# Binding beside a loop phenylalanine

A phenylalanine sits in a loop near the start of the phenylacetic acid degradation protein, at a site that also includes a strand and an arginine-bearing loop. This protein is our target, and we begin with a 75-residue minibinder. None of these binders has been made or tested; structures and binding effects alike are predictions.

Target sequence: MTSTHPASPSAPDAISYFGIEVPFMQHIGLRPLRMDNDSCHTLLAMRPDLVNSRGDIHGGTLMSAFDFTLSGAARAHDPQRLGVITVDMTTHFYEPARTDLTVIGRCTRRGKSLAFCEGEIVDAAGTVVAVARAVFKLVARQPA

Starting binder: MSAKEERRKKILKLLKKYADEVKEDDEGTLTAYLTKKAAEEAGLDSLNSDPEMKGVAVVQKDDKDGVTVRVIFFN

Predicted complex (target, then binder):
């Protein structure tokens, strides 16, 4: 067994995740791309240490990328003041995920303290490999 | 100069190169309007994953032929 190059939390080359440090997202190699007031896009780079026994990117990794990206969309209107708590998320896996993946999140509705989001993951060929819907509780951001 | 002040100066210089006016609010957020071509040439999307841009979020909103950009500096 050989451990390949996992991202190290708090490494000197750690990147910003839209202004904050998120060691687990660094660990899985998620790359922030774009934040709009109601949307968030990230990239999940394909790496062999992300795959399950079938050679597909593990479903738990896809759910983790969804959780970050959709929560980013939920707080995108006020990211310096808002954090989130995931209330629930449902993911449907349509196709095997075997390439770099674009993760797309969109906040479709905000109430007083809840944000409703949906998202999709698209592979390098343009195939939608998974979709998700989620509910987040908007809370005051806790400084690190 | 601290790393945060250096990042702020670098970003301000970048925005002023591509926009006629850069506004700053009372929390230090920089706002500018750029053409779509200027936003691409400035490389704004790459800033969100740049290791040198810790504590910085770039939020963009497309509008007709351009982009409204907010650069937010976290404490």
């Amino acid at each position: 067994m050989t451990s390949t190059h996992p991202a190290s939390p708090s490494a000197p080359d750690a990147i910003s995740y839209f202004g904050i440090e998120v060691p687990f997202m660094q660990h899985i190699g998620l790359r922030p791309l774009r934040m709009d007031n109601d949307s968030c896009h990230t990239l999940l780079a394909m790496r062999p240490d992300l795959v399950n026994s079938r050679g597909d990117i593990h479903g738990g990794t896809l759910m983790s990328a969804f959780d970050f990206t959709l929560s980013g969309a939920a707080r995108a209107h006020d990211p310096q003041r808002l954090g989130v708590i995931t209330v629930d998320m449902t993911t449907h896996f349509y196709e095997p995920a075997r390439t770099d993946l674009t993760v797309i999140g969109r906040c479709t509705r905000r109430g007083k303290s809840l944000a409703f989001c949906e998202g999709e993951i698209v592979d390098a060929a343009g195939t939608v490999v998974a979709v998700a819907r989620a509910v987040f509780k908007l809370v005051a951001r806790q400084p690190a | 100069m601290s790393a945060k002040e250096e990042r702020r100066k670098k970003i301000l210089k970048l925005l002023k190169k591509y926009a006629d006016e850069v506004k700053e609010d009372d929390e230090g957020t920089l706002t500018a309007y750029l053409t779509k071509k200027a936003a691409e040439e400035a490389g704004l999307d790459s800033l969100n994953s740049d290791p040198e841009m810790k504590g910085v979020a770039v939020v963009q909103k497309d509008d007709k032929d351009g982009v409204t950009v907010r650069v937010i500096f976290f404490n």

Initially, the binder's Asn48 and Ala57 rest against that phenylalanine, Phe18, while its third strand meets target residues Arg34 to Asp36. Each candidate adds script-chosen mutations to the baseline, the best binder so far.

## The third strand and its neighbours

What happens with N48R, V56A and Q60M? Predicted binding is much weaker. In the baseline, binder Asn48 touches target Phe18, while binder Val56 and Gln60 form backbone hydrogen bonds with target Gly19 and Met35. The candidate cannot be placed reliably, so its contacts cannot explain the loss.

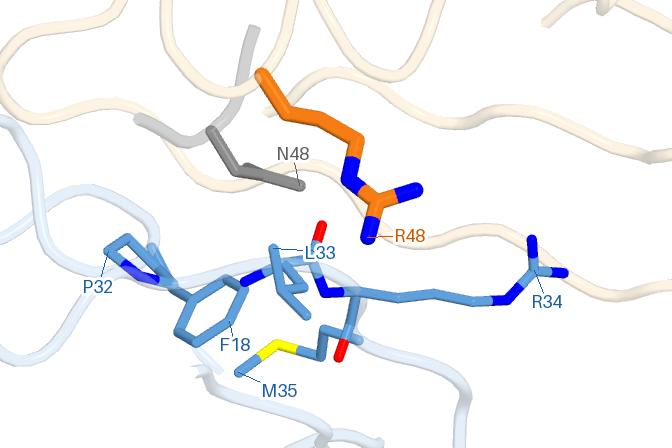
N48R overlaid on the baseline pose near target Phe18 and Pro32, with the old side chain gray, the new one orange and target residues blue. These views use one predicted model apiece and draw its polar contacts as dashes; the description keeps to bonds found in a majority of the models.

How do G55Q, D62H and I72S fare? The predicted effect is strongly negative, and no dependable binding position emerges. The mutations remove the charge that pairs binder Asp62 with target Arg34 and the nonpolar bulk that binder Ile72 lays against target Pro79 and Gln80. Either could matter, as could losing a flexible glycine.

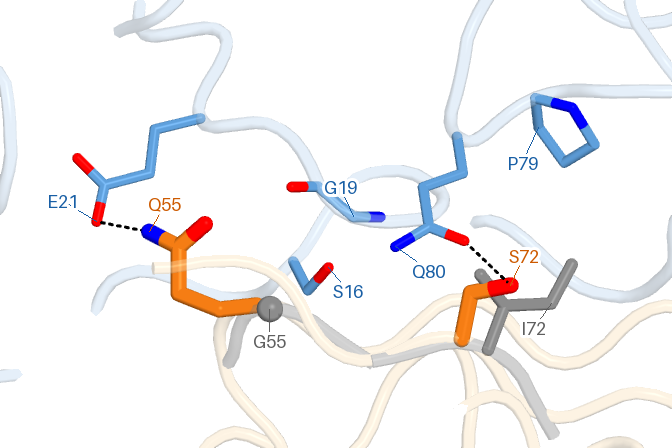
I72S and G55Q with target Ser16, Gly19, Pro79 and Gln80.

What about two glutamates, P51E and Q60E? They are predicted to impair binding. Binder Glu60 turns packing against target Arg34 into a salt bridge and keeps its backbone bond, while Glu51 still touches target Ile15. Although binder Ser49 leaves target Pro32, the contacts offer no clear explanation.

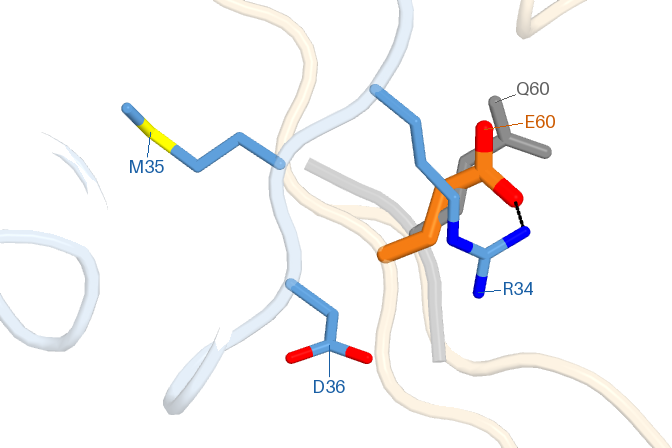
Q60E beside target Arg34, Met35 and Asp36.

Where do N48R, V58T and Q60P lead? To far weaker predicted binding, with the binder's placement uncertain. Proline has no backbone NH to donate, so it may disrupt the pairing between binder position 60 and target Met35, though the accompanying mutations could contribute.

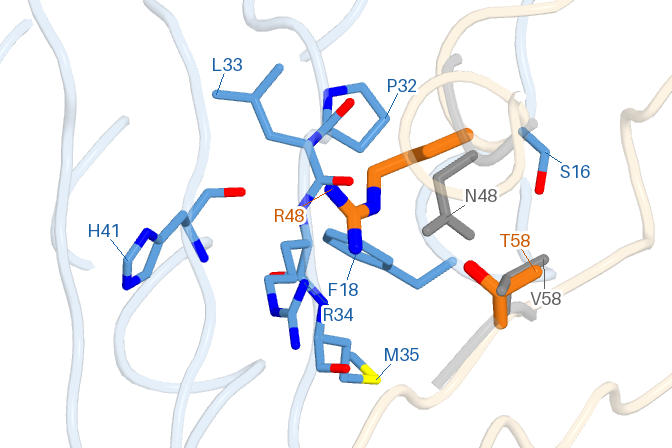
N48R and V58T overlaid on the baseline pose near target Phe18, Arg34 and Met35.

## Between the target's loops

What do R70V and F74L do together? Predicted binding is weaker. Binder Leu74 keeps the phenylalanine's contacts with target Gly19, Gln80 and Arg141 but misses Ile20 and Pro79, suggesting that a broad ring spans these loops better. Binder position 70 also loses its faint contacts, and Asp45 its salt bridge to target Arg34.

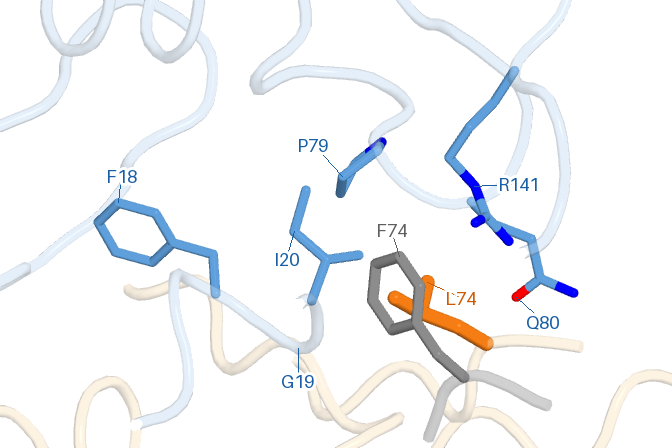
F74L among target Gly19, Ile20, Pro79, Gln80 and Arg141.

How does the binder respond to S46A, A57I and I72L? The predicted effect is positive, and this candidate becomes the baseline. Where binder Ala57 touches only target Phe18, Ile57 also reaches Pro79, plausibly filling a nonpolar gap. Binder Leu72 keeps its predecessor's partners, and Ala46 makes no lasting contact.

Nearby, binder Asn48, Ser49 and Lys54 gain hydrogen bonds to the target loop's backbone, while Val56 loses one and Phe74 leaves target Pro79. Ile57 is an appealing explanation, but no mutation here is isolated.

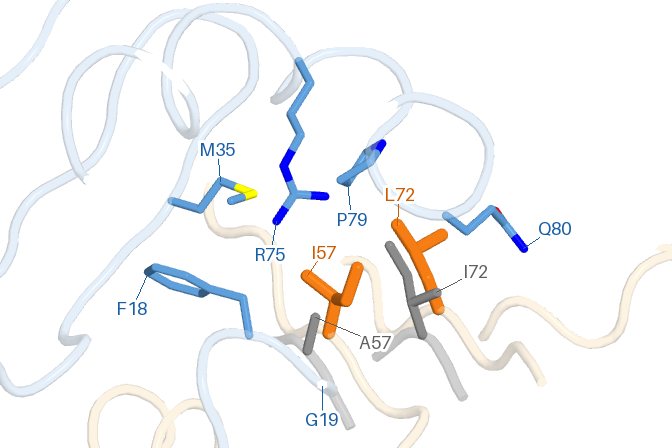
A57I and I72L with target Phe18, Pro79 and Gln80.

## Along the Phe18 loop

What follows from S49F and P51E? Predicted binding weakens sharply. Binder Phe49 retains the serine's contacts, but position 51 trades packing on target Ile15 for a position near Asp13, where like charges probably repel. Binder Ile57 also loses touch with target Phe18.

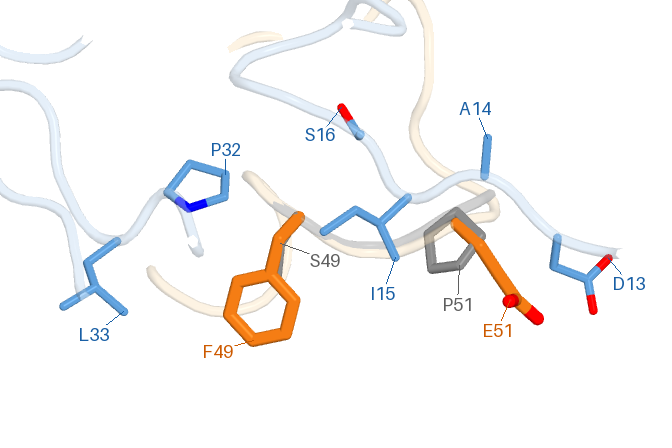
S49F and P51E near target Asp13, Ile15, Ser16 and Pro32.

How about T29H and K54L? Predicted binding is essentially unchanged, so the baseline stays. Binder Lys54 has a salt bridge to target Glu21 and a hydrogen bond to Ala14; leucine gives up both but adds packing on target Ile20, perhaps an even trade. Binder position 29 only grazes target Gln80 either way.

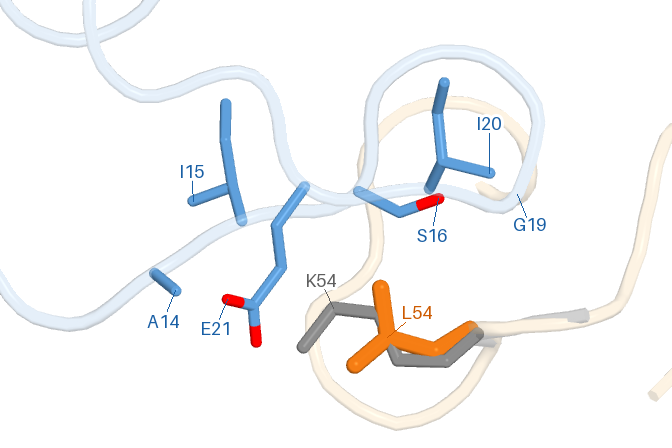
K54L beside target Ala14, Ser16, Ile20 and Glu21.

What comes of S49I, K54Y and F74N? They are predicted to impair binding severely, leaving no trustworthy model of the complex. Small, polar asparagine seems a poor substitute for the binder ring that covers target Gly19 and Ile20, but all three mutations alter interface residues.

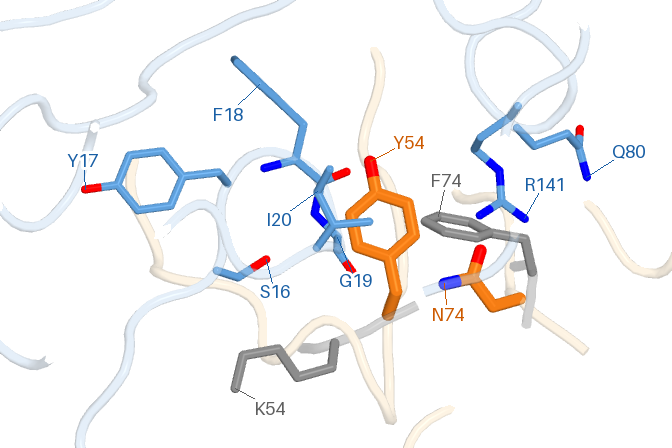
F74N and K54Y overlaid on the baseline pose near target Ser16, Ile20 and Arg141.

And V56Y, V59F and N75E? Predicted binding is much weaker, and the new contacts are uncertain. Binder Val59 fits against target Met35 and Asp36, where phenylalanine might be too bulky. The other mutations replace residues whose backbones bond to target Gly19 and Arg141.

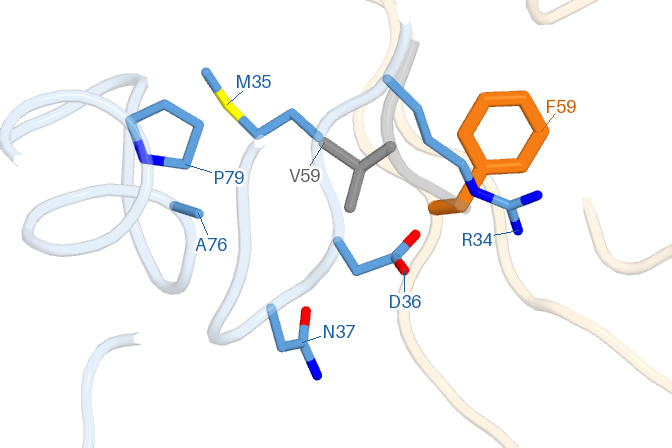
V59F beside target Met35, Asp36 and Asn37.

What is the effect of P51M, V56A and N75L? It is predicted to be negative. Binder Met51 extends beyond target Ile15 to Ala14, Ser16 and Glu21, and binder Ala56 keeps its backbone bond. However, binder positions 75 and 54 lose hydrogen bonds to target Arg141 and Ala14, respectively. Wider packing apparently does not compensate.

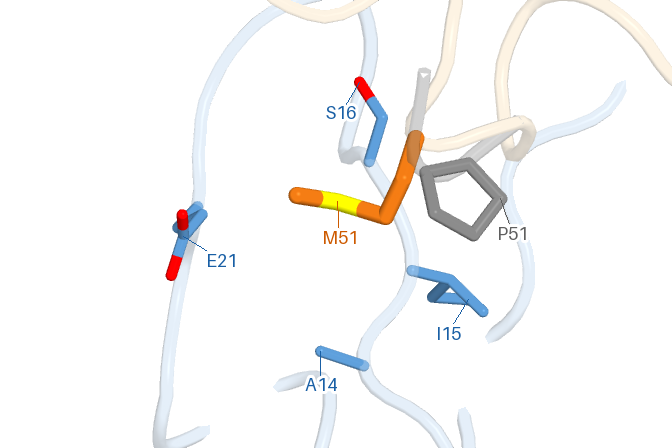
P51M with target Ala14, Ile15, Ser16 and Glu21.

## Around target Asn37 and Pro79

What do the charge reversals K37E and K61E bring? Predicted binding is stronger, and both are carried into the baseline. Binder Lys61 only brushes target Asp36 and Asn37, whereas Glu61 packs against Asn37 and hydrogen-bonds to it. Binder Arg70 gains a bond to the same asparagine. A carboxylate is a good acceptor for an amide's hydrogen, which may explain the gain. Binder position 37 has no steady contact before or after, though an indirect contribution remains possible.

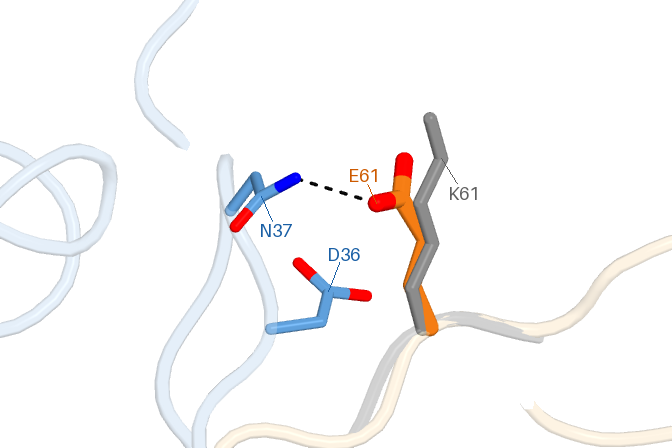
K61E next to target Asp36 and Asn37.

How do I57Q and E61K play out? The predicted effect is strongly negative. Restoring lysine at binder position 61 removes its hydrogen bond to target Asn37. Binder Gln57 still touches target Phe18 and Pro79 and adds Met35, but a polar amide probably pays a price for shedding water among these nonpolar neighbours.

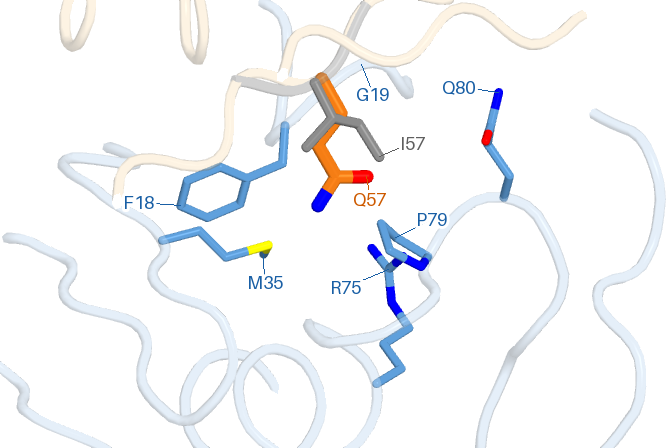
I57Q among target Phe18, Met35 and Pro79.

What changes with R70Q and L72W? Predicted binding becomes weaker. Binder Gln70 loses the arginine's hydrogen bond to target Asn37. Binder Trp72 touches target Pro79 as well as Gln80, but binder Phe74 loses its own contact with Gln80, so the large rings may compete for space.

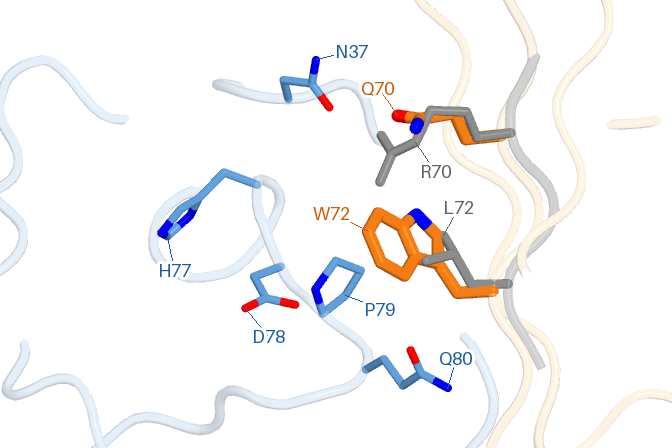
L72W and R70Q with target Asn37, Pro79 and Gln80.

Where do E27P, G55S and E61R leave the design? Predicted binding is far weaker, with no reliable arrangement of the two proteins. Each mutation puts a polar link at risk: binder Glu27's salt bridge to target Arg81, Gly55's backbone bond to target Gly19, and Glu61's bond to target Asn37.

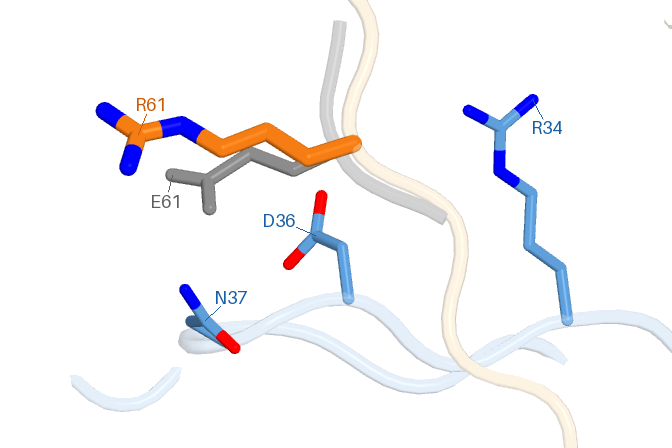
E61R overlaid on the baseline pose near target Arg34, Asp36 and Asn37.

What if the binder takes S49L, R70S and L72T? This is predicted to impair binding greatly, and its placement is unresolved. Serine is probably too short to replace binder Arg70 at target Asn37, while the other mutations change side chains resting on target Pro32 and Gln80.

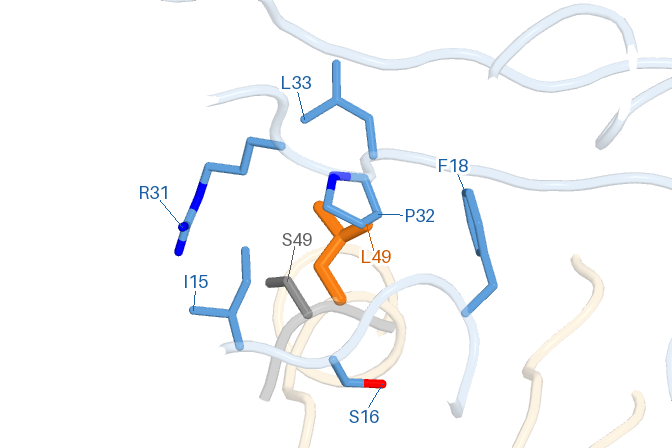
S49L overlaid on the baseline pose near target Ser16, Phe18 and Pro32.

## Across the binder's strands and tail

How do E27D, V56Y and F74Y compare with the baseline? Their predicted effect is negative. Binder Asp27 keeps the salt bridge, Tyr56 keeps the backbone bond, and Tyr74 adds a hydrogen bond to the backbone of target Phe18. Binder Asp45 loses its packing on target Arg34, but otherwise the contacts leave the decline unexplained.

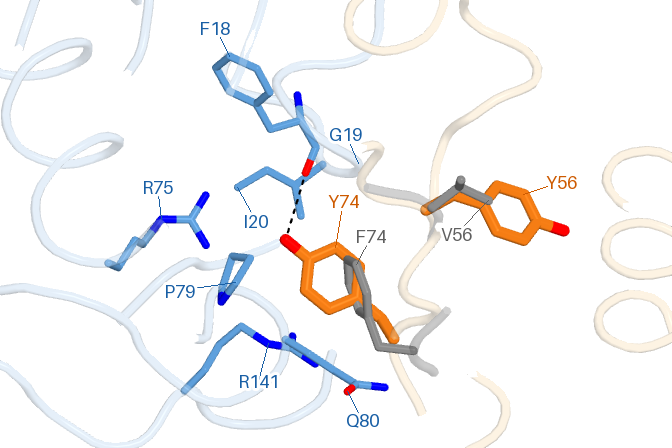
F74Y and V56Y with target Phe18, Gly19, Ile20 and Arg141.

What results from I57W, V67M and F74L? Much weaker predicted binding. Binder Trp57 adds contacts with target Met35, Arg75 and Ala76, while binder Leu74 trades target Gly19 and Ile20 for Pro79. Binder position 67 remains peripheral. Contacts along the binder's third helix also rearrange, suggesting that the binder shifts, perhaps to accommodate tryptophan.

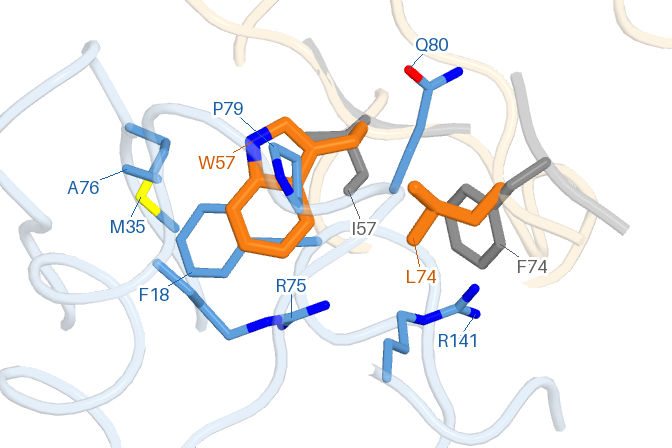
I57W and F74L among target Phe18, Met35, Pro79 and Gln80.

What about lengthening two side chains with V56L and D62E? Predicted binding falls steeply, and no credible bound position is found. In the baseline, binder Val56 bonds through its backbone to target Gly19, and Asp62 pairs with target Arg34. Both mutations preserve chemical character, so geometry may matter, but the cause is unclear.

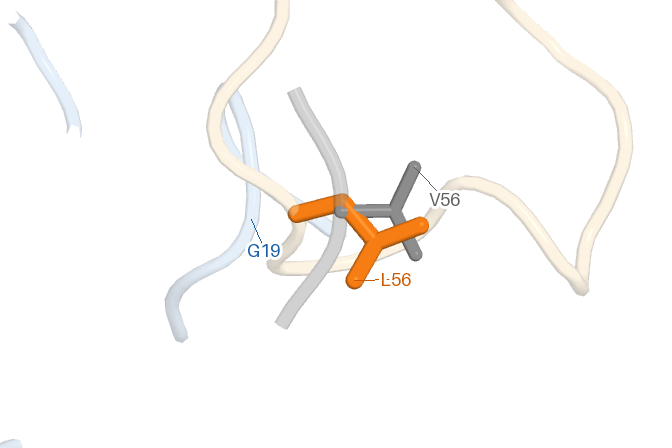
V56L overlaid on the baseline pose beside target Gly19.

## The whole interface

The best design carries S46A, A57I and I72L together with K37E and K61E, and its predicted binding is much stronger than the starting binder's.

Final binder: MSAKEERRKKILKLLKKYADEVKEDDEGTLTAYLTKEAAEEAGLDALNSDPEMKGVIVVQEDDKDGVTVRVLFFN

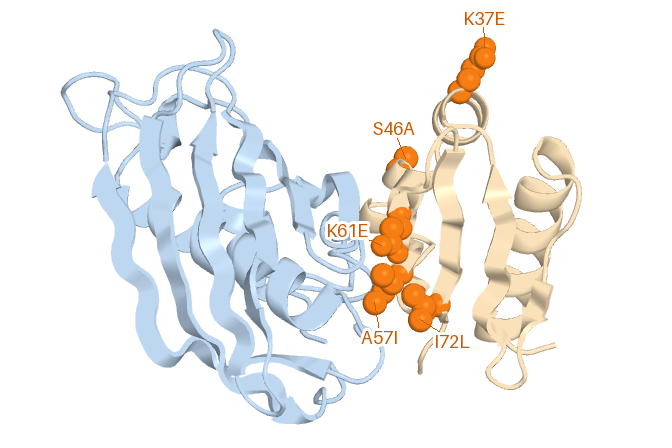
The final complex, with the target pale blue, the binder pale orange and side chains that differ from the start as orange spheres.

The predictions favor a binder anchored by backbone hydrogen bonds: positions 48, 49, 55 and 56 hold the target loop from Ser16 to Gly19, and position 60 pairs with target Met35. Around these they favor nonpolar side chains that fit closely, with binder Ile57 bridging target Phe18 and Pro79, Pro51 on target Ile15, Val59 on target Met35, Leu72 on target Gln80, and Phe74 spanning target Gly19, Ile20, Gln80 and Arg141.

The favored polar contacts are binder Glu61 and Arg70 at target Asn37, and the acidic Glu27 and Asp62 opposite target Arg81 and Arg34. Binder position 54 appears to accept lysine or leucine.

Because the mutations come in groups, the warnings are inferences. The predictions argue against a polar or very large residue at binder position 57, a smaller side chain at 74, glutamate at 51 near target Asp13, proline at 60 and positive charge at 61.